Nanobody design against a Helicobacter DUF559 protein

The target was a DUF559 domain-containing protein from Helicobacter, possibly a single domain of it. The site was a set of beta strands and adjoining loops bearing aromatic, polar and acidic side chains.

Target sequence: MDSFDSKRLYESIKLVLDLGYKIESLYYDSGSFGNFVVVLQKDKKYIQIQNDRGNKIFVDKGIKSKNNLQWKEIYEISIIDNEYEALKKLCNDLAQKGFLND

Starting nanobody: QVQLQESGGGLVQAGGSLRLSCAASGNSFSRNVFGWYRQAPGKEREFVAAINSDGETKYADSVKGRFTISRDNAKNTVYLQMNSLKPEDTAVYYCASNAKRYWGQGTQVTVSS

The predicted pose of the binder on its target:
Amino acid sequence: MDSFDSKRLYESIKLVLDLGYKIESLYYDSGSFGNFVVVLQKDKKYIQIQNDRGNKIFVDKGIKSKNNLQWKEIYEISIIDNEYEALKKLCNDLAQKGFLND
Amino acid sequence: QVQLQESGGGLVQAGGSLRLSCAASGNSFSRNVFGWYRQAPGKEREFVAAINSDGETKYADSVKGRFTISRDNAKNTVYLQMNSLKPEDTAVYYCASNAKRYWGQGTQVTVSS
């Protein structure tokens, strides 16, 4: 698996960051598939993006219920050529479909 | 949140077999990447095997051909079949998911000669 490229990650999700989301956490497993999970937060809203190094990138929305955070699948995209280009398109899709709104 | 619980560890003679289970609770089991890691006394935790949402698997060189990872999406359970066990496989085995975000508490495997 290729090494993790944090600069390309930031560039790919810039649209979401520009909308006020911040990276709450980032998990990267260099020892297995090189898969990663990025959790993005704006106020009480959470979005989780998972790249399992298969053929897809998955997106969940965090739903806070009292003191628990539950994840609900809201989107996925297929990786055709480049995972960072797919991630950039995914972020555009999320914005256009209203998943990033208040 | 994902909670992971390992089971199936124990004492086994060299050449024997064990099957570890990792019961997962939480959302989206079928989309998560699961892995097995192990830690022997005085050593760093090391990768053993992983399985992604497509069913692709990856193994550490030291266990290839002897260990098999699998998943049962209906039971929300990941398995590690360990055959031809050697004393150097002695370790605490941990289940992990979501790029090592979530970990189980571990199960002891002891292989005696």

Residues are numbered sequentially along each chain, not by an antibody scheme. Every structure and binding outcome here was computed, and nothing was measured. Each variant was compared with its parent, the best design up to that point, and mutations always refer to the binder.

Variant 1. R31Y and R101K replaced two arginines. Arg31 in CDR1 had packed against target Phe58 and formed salt bridges with Asp60 and Glu73, while Arg101 in CDR3 lay on target Tyr27 and hydrogen-bonded to Gln48. Predicted affinity was lower. Lysine preserved the contacts at 101, but tyrosine kept only the packing at 31, making the lost charge pairing the likelier cause.

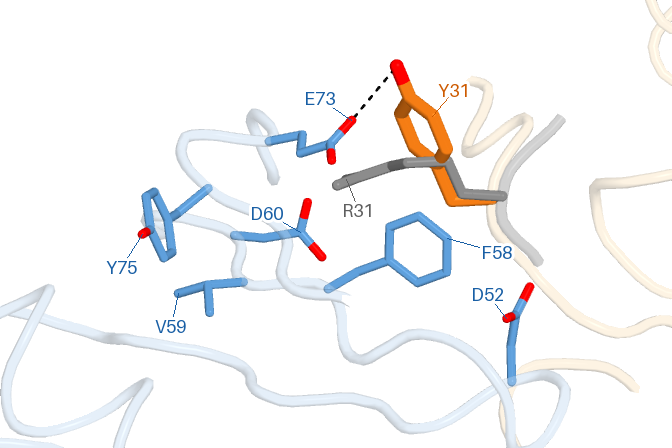
R31Y near target Phe58, Asp60 and Glu73, with the old side chain gray, the new one orange and target residues blue. Each close-up shows one of several predicted models, with close polar atoms joined by dashes; the description keeps to bonds found in a majority of the models.

Variant 2. R31Q neutralized the same CDR1 arginine, and S53G removed a CDR2 side chain that hydrogen-bonded to target Asp52 and touched Phe58. The pair scored far below the parent and could not be placed reliably on the target. Losing polar anchors in both loops may explain this.

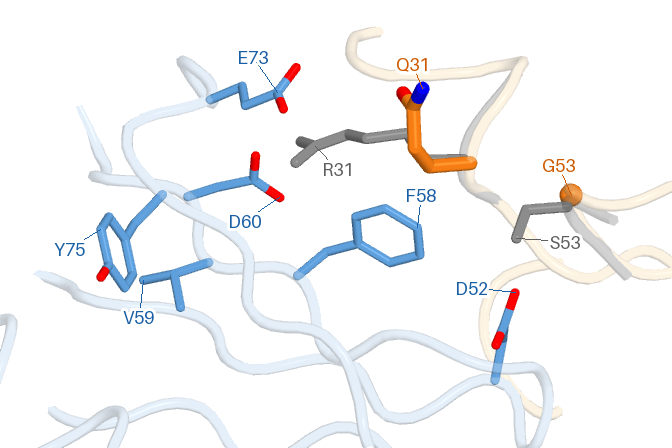
R31Q and S53G laid onto the parent's pose, near target Asp52, Phe58, Asp60 and Glu73.

Variant 3. T57I changed a CDR2 residue that only grazed target Phe33, and R101E reversed the charge beside target Tyr27 and Gln48. Predicted affinity was essentially unchanged, and the parent stayed. Ile57 remained peripheral, while Glu101 still rested on Tyr27 without bonding to Gln48. Neither that bond nor a positive charge at 101 appeared essential.

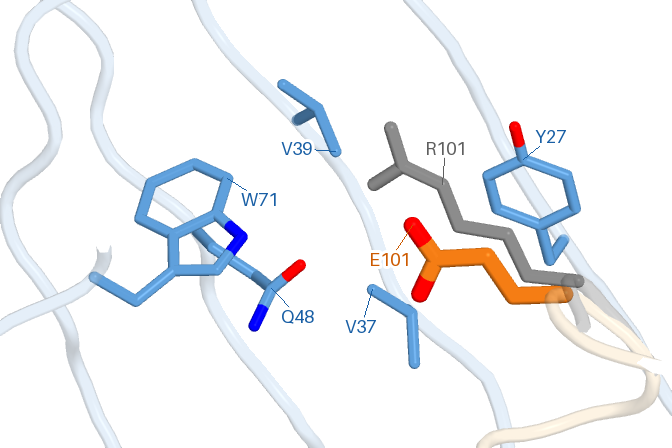
R101E beside target Tyr27 and Gln48.

Variant 4. S53F and A99V enlarged two small residues: Ser53, bonded to target Asp52, and Ala99 in CDR3, nestled among target Tyr27, Tyr28, Asn35 and Phe36. Together they were predicted to diminish binding sharply. Phe53 touched Asp52 without hydrogen-bonding, Val99 traded Tyr27 for Asp29 and Val37, and binder Val33 lost contact with target Asn35 and Asp52. The added bulk probably disturbed a close fit.

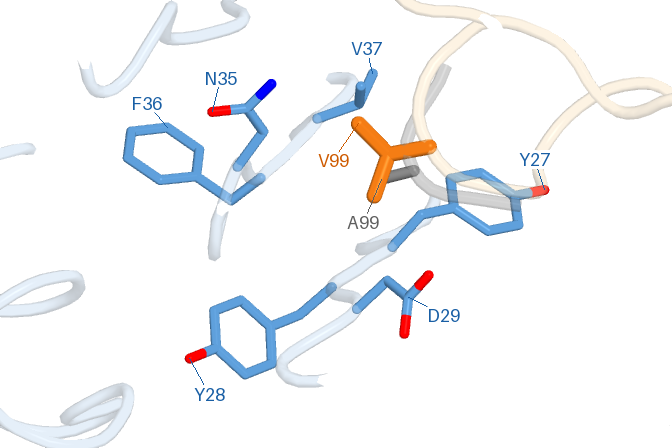
A99V among target Tyr27, Tyr28, Asp29, Asn35, Phe36 and Val37.

Variant 5. N27K altered a CDR1 residue that touched target Trp71 and bonded to its backbone. K58Y replaced a CDR2 lysine that lay against target Ser32 and Phe33, bonding to the Ser32 backbone. Predicted affinity was much lower, and no dependable binding mode emerged. A rigid ring may fit that target loop poorly, though Lys27 could also be responsible.

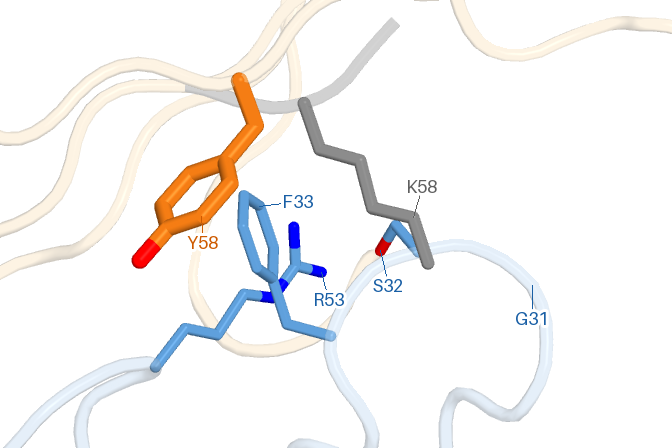
K58Y by target Ser32, Phe33 and Arg53.

Variant 6. A50M and E56L changed two CDR2 residues that both rested on target Phe33. This variant fell far below the parent, with its position on the target uncertain. Methionine may have crowded the space that alanine left for the ring, but its effect could not be separated from leucine's.

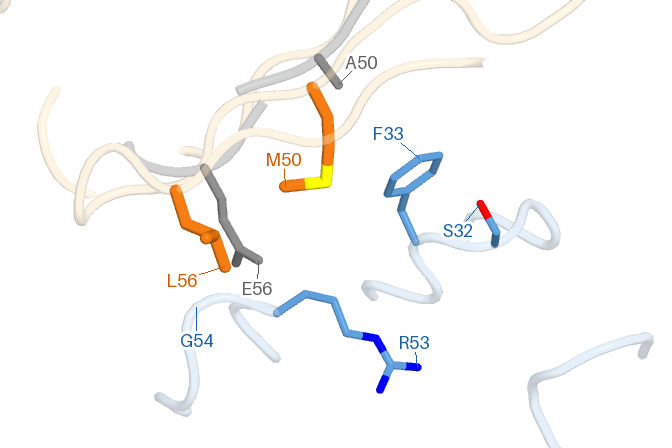
A50M and E56L around target Ser32, Phe33 and Arg53.

Variant 7. A50P replaced the alanine against target Phe33, and R101S shortened the side chain reaching target Tyr27 and Gln48. The mutations were predicted to diminish binding. Pro50 touched both Ser32 and Phe33, Ser101 kept only Tyr27, and binder Asn52 stopped packing on target Asp52. Given the tolerance at 101 in variant 3, proline's backbone constraints were the more plausible cause.

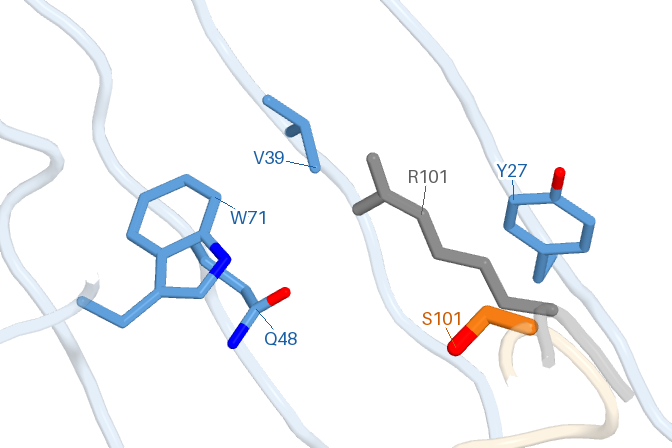
R101S near target Tyr27 and Gln48.

Variant 8. S53G removed the hydroxyl facing target Asp52, and R101L put a hydrophobic residue by target Tyr27 and Gln48. The result scored below the parent. Leu101 held Tyr27 but not Gln48, while Gly53 hardly reached Asp52, and several CDR1 and CDR2 contacts disappeared. Ser53 may help seat these loops.

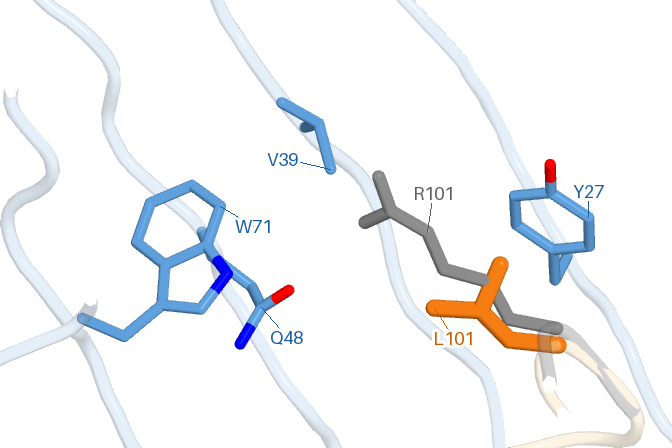
R101L near target Tyr27 and Gln48.

Variant 9. N32T changed a CDR1 residue that just brushed target Gln50, and R101Q replaced the arginine contacting target Tyr27 and Gln48. Predicted affinity was higher, and this became the parent. Thr32 took over the Gln50 hydrogen bond from binder Asn98, Gln101 kept only the Tyr27 packing, and binder Tyr102 gained a hydrogen bond to target Trp71. This rearrangement may have helped, but neither mutation could be credited alone.

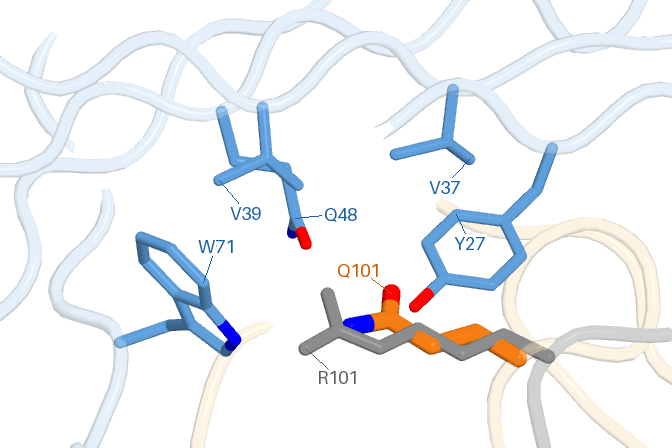
R101Q with target Tyr27, Gln48 and Trp71.

Variant 10. V33I enlarged a CDR1 residue packed against target Phe33, Asn35 and Asp52, while E56N neutralized another neighbor of Phe33. Predicted affinity dropped. Both new residues kept the same partners, and the bond to target Gln50 passed from binder Thr32 back to Asn98. These small shifts offered no clear explanation.

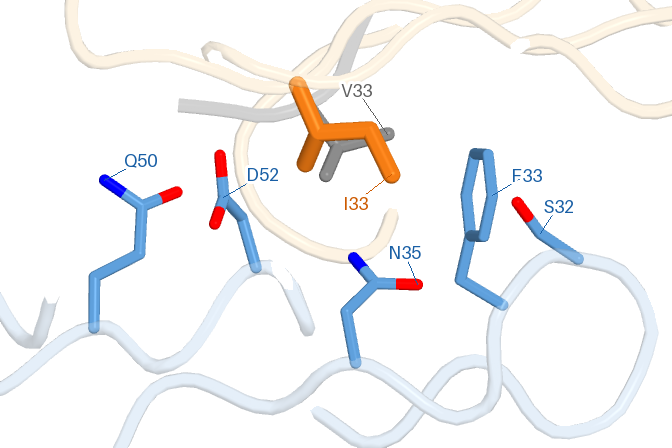
V33I against target Phe33, Asn35 and Asp52.

Variant 11. S28N and R31Y both lay in CDR1. Ser28 had hydrogen-bonded to target Asp60 and, through a backbone bond, Glu73. Arg31 now packed on target Phe58, paired with Glu73 and bonded to the Tyr75 backbone. The variant scored below its parent. Asn28 retained only the Asp60 bond, and Tyr31 only packing. Despite added CDR3 contacts, an aromatic ring again seemed a poor substitute for charge here.

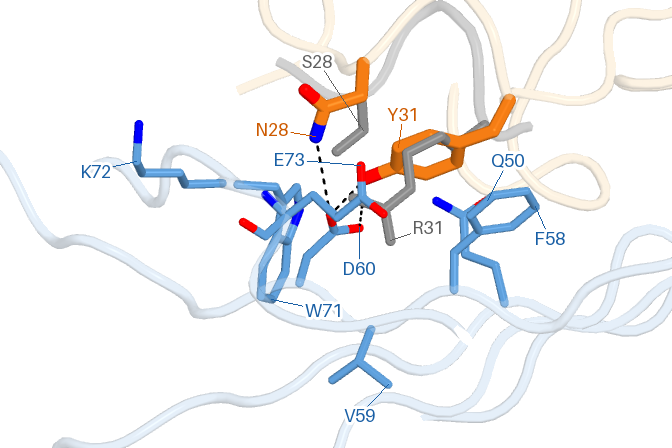
S28N and R31Y near target Phe58, Asp60 and Glu73.

Variant 12. S28I removed the hydroxyl near target Asp60 and Glu73, and K58F replaced the lysine lying along target Ser32 and Phe33. Predicted affinity fell steeply, and the modelled arrangement was unreliable. This echoed the ring at 58 in variant 5, although a hydrophobic residue facing the acidic patch may have contributed.

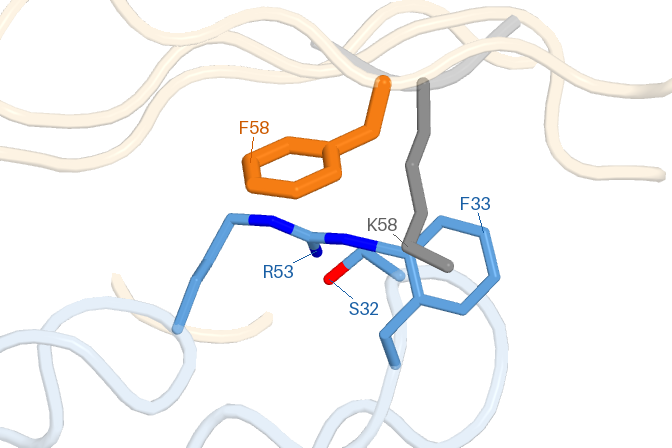
K58F by target Ser32, Phe33 and Arg53.

Variant 13. N98P and K100R were in CDR3, where Asn98 lightly touched target Tyr27, Val37, Gln48 and Gln50, and Lys100 formed a salt bridge with target Asp29. They were predicted to diminish binding. Pro98 now met Asp29, Arg100 turned to target Gln50 and Asp60, and binder Tyr102 lost its bond to target Trp71. The loop apparently rearranged, so conserving the charge did not conserve its partner.

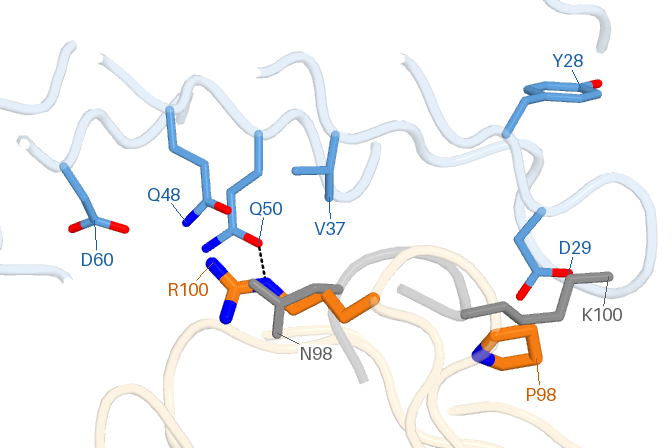
N98P and K100R among target Asp29, Gln50 and Asp60.

Variant 14. N27L replaced the asparagine bonded to the backbone of target Trp71, and I51F enlarged a CDR2 residue at the fringe of target Phe33. The pair was predicted to boost binding and became the parent. Neither new side chain made much contact, and Thr32 lost its bond to target Gln50. However, binder Val2 and Gly26 formed backbone-to-backbone hydrogen bonds with target Leu69 and Trp71, respectively, and binder Gln1 met target Asn68. The benefit was probably indirect, arising from closer pairing with this strand.

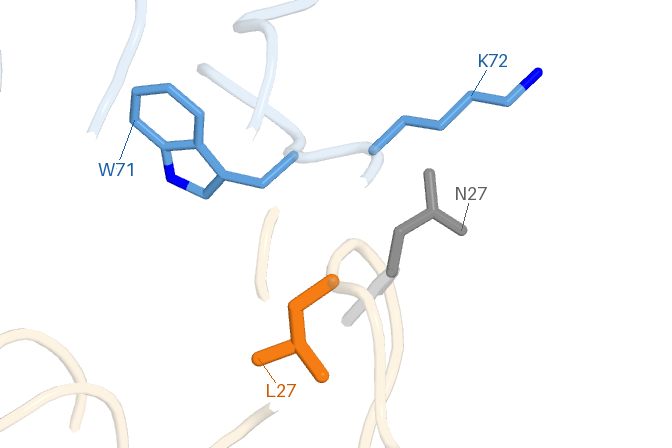
N27L beside target Trp71 and Lys72.

Variant 15. K100S removed the charge paired with target Asp29, and Y102R replaced the CDR3 tyrosine that packed on and bonded to target Trp71. This scored far below the parent. Ser100 found no stable partner, Arg102 scarcely reached Trp71, and the newly gained contacts along that strand vanished. The original side chains may have helped hold the backbone pairing in place.

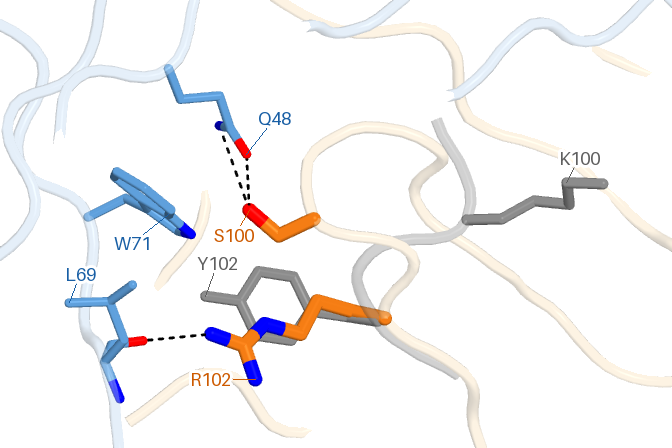
K100S and Y102R, with the parent laid onto the new pose, near target Gln48, Leu69 and Trp71.

Variant 16. E56V and K58W changed residues flanking target Phe33, with Lys58 also bonded to the target Ser32 backbone. Predicted affinity was far lower. Val56 disengaged, and Trp58 touched target Phe33 and Arg53 but lost the backbone bond. Binder Asp54 also came close to target Asp52, a likely source of repulsion.

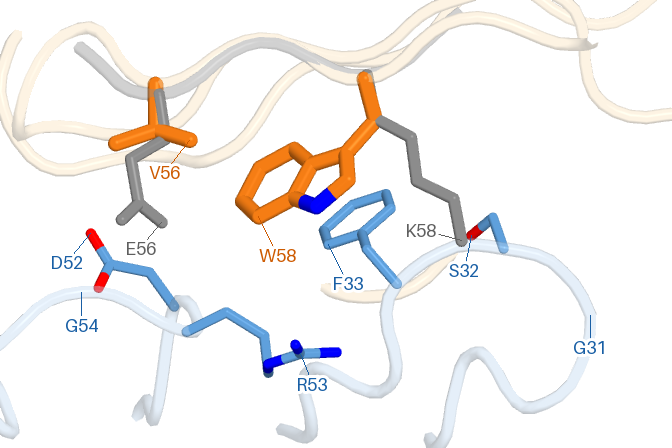
E56V and K58W around target Ser32, Phe33, Asp52 and Arg53.

Variant 17. D54Y replaced a CDR2 aspartate that touched target Gly54 and bonded to the Asn55 backbone, while K100I replaced the lysine paired with target Asp29. The combination was predicted to diminish binding greatly. Tyr54 still touched Asn55 and Ile100 still touched Asp29, but both polar interactions were gone. Packing alone apparently could not replace them.

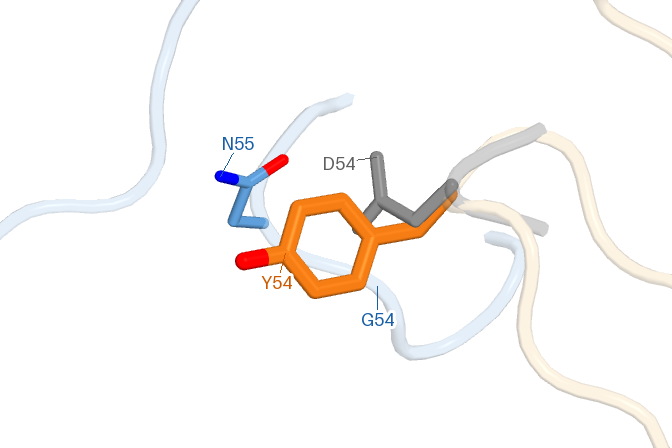
D54Y next to target Gly54 and Asn55.

The best design overall was variant 14, carrying N27L, N32T, I51F and R101Q. Its predicted affinity was far higher than the starting nanobody's, and its interface was modelled with moderate confidence.

Final nanobody: QVQLQESGGGLVQAGGSLRLSCAASGLSFSRTVFGWYRQAPGKEREFVAAFNSDGETKYADSVKGRFTISRDNAKNTVYLQMNSLKPEDTAVYYCASNAKQYWGQGTQVTVSS

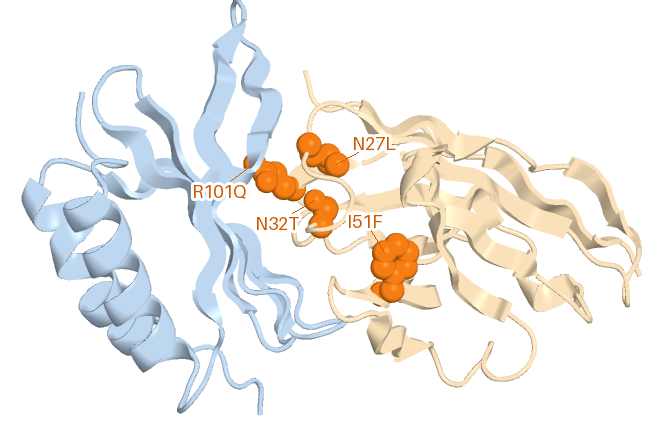
The final complex, with the target pale blue, the binder pale orange and side chains that differ from the start shown as orange spheres.

Because mutations always came in pairs, preferences at single positions remained inferences. The predictions favored positive charges facing the target's acids: binder Arg31 at target Glu73 and Glu76, and binder Lys100 at target Asp29, which framework Tyr37 also bonded. They favored short polar residues, binder Ser28, Ser53 and Asp54, at target Glu73, Asp52 and Asn55, respectively. Around target Phe33, they favored compact binder Val33 and Ala50 alongside Glu56 and flexible Lys58, with small Ala99 against target Tyr27 and Phe36.

Along the target strand from Asn68 to Trp71, the predictions favored backbone pairing, with aromatic binder Tyr102 against Trp71. Position 101 packed on target Tyr27 with every side chain tried and seemed the most permissive. The changes to avoid, on this evidence, were rings at binder position 58, extra bulk or proline at the snug positions, and trading charged or hydrogen-bonding anchors for packing alone.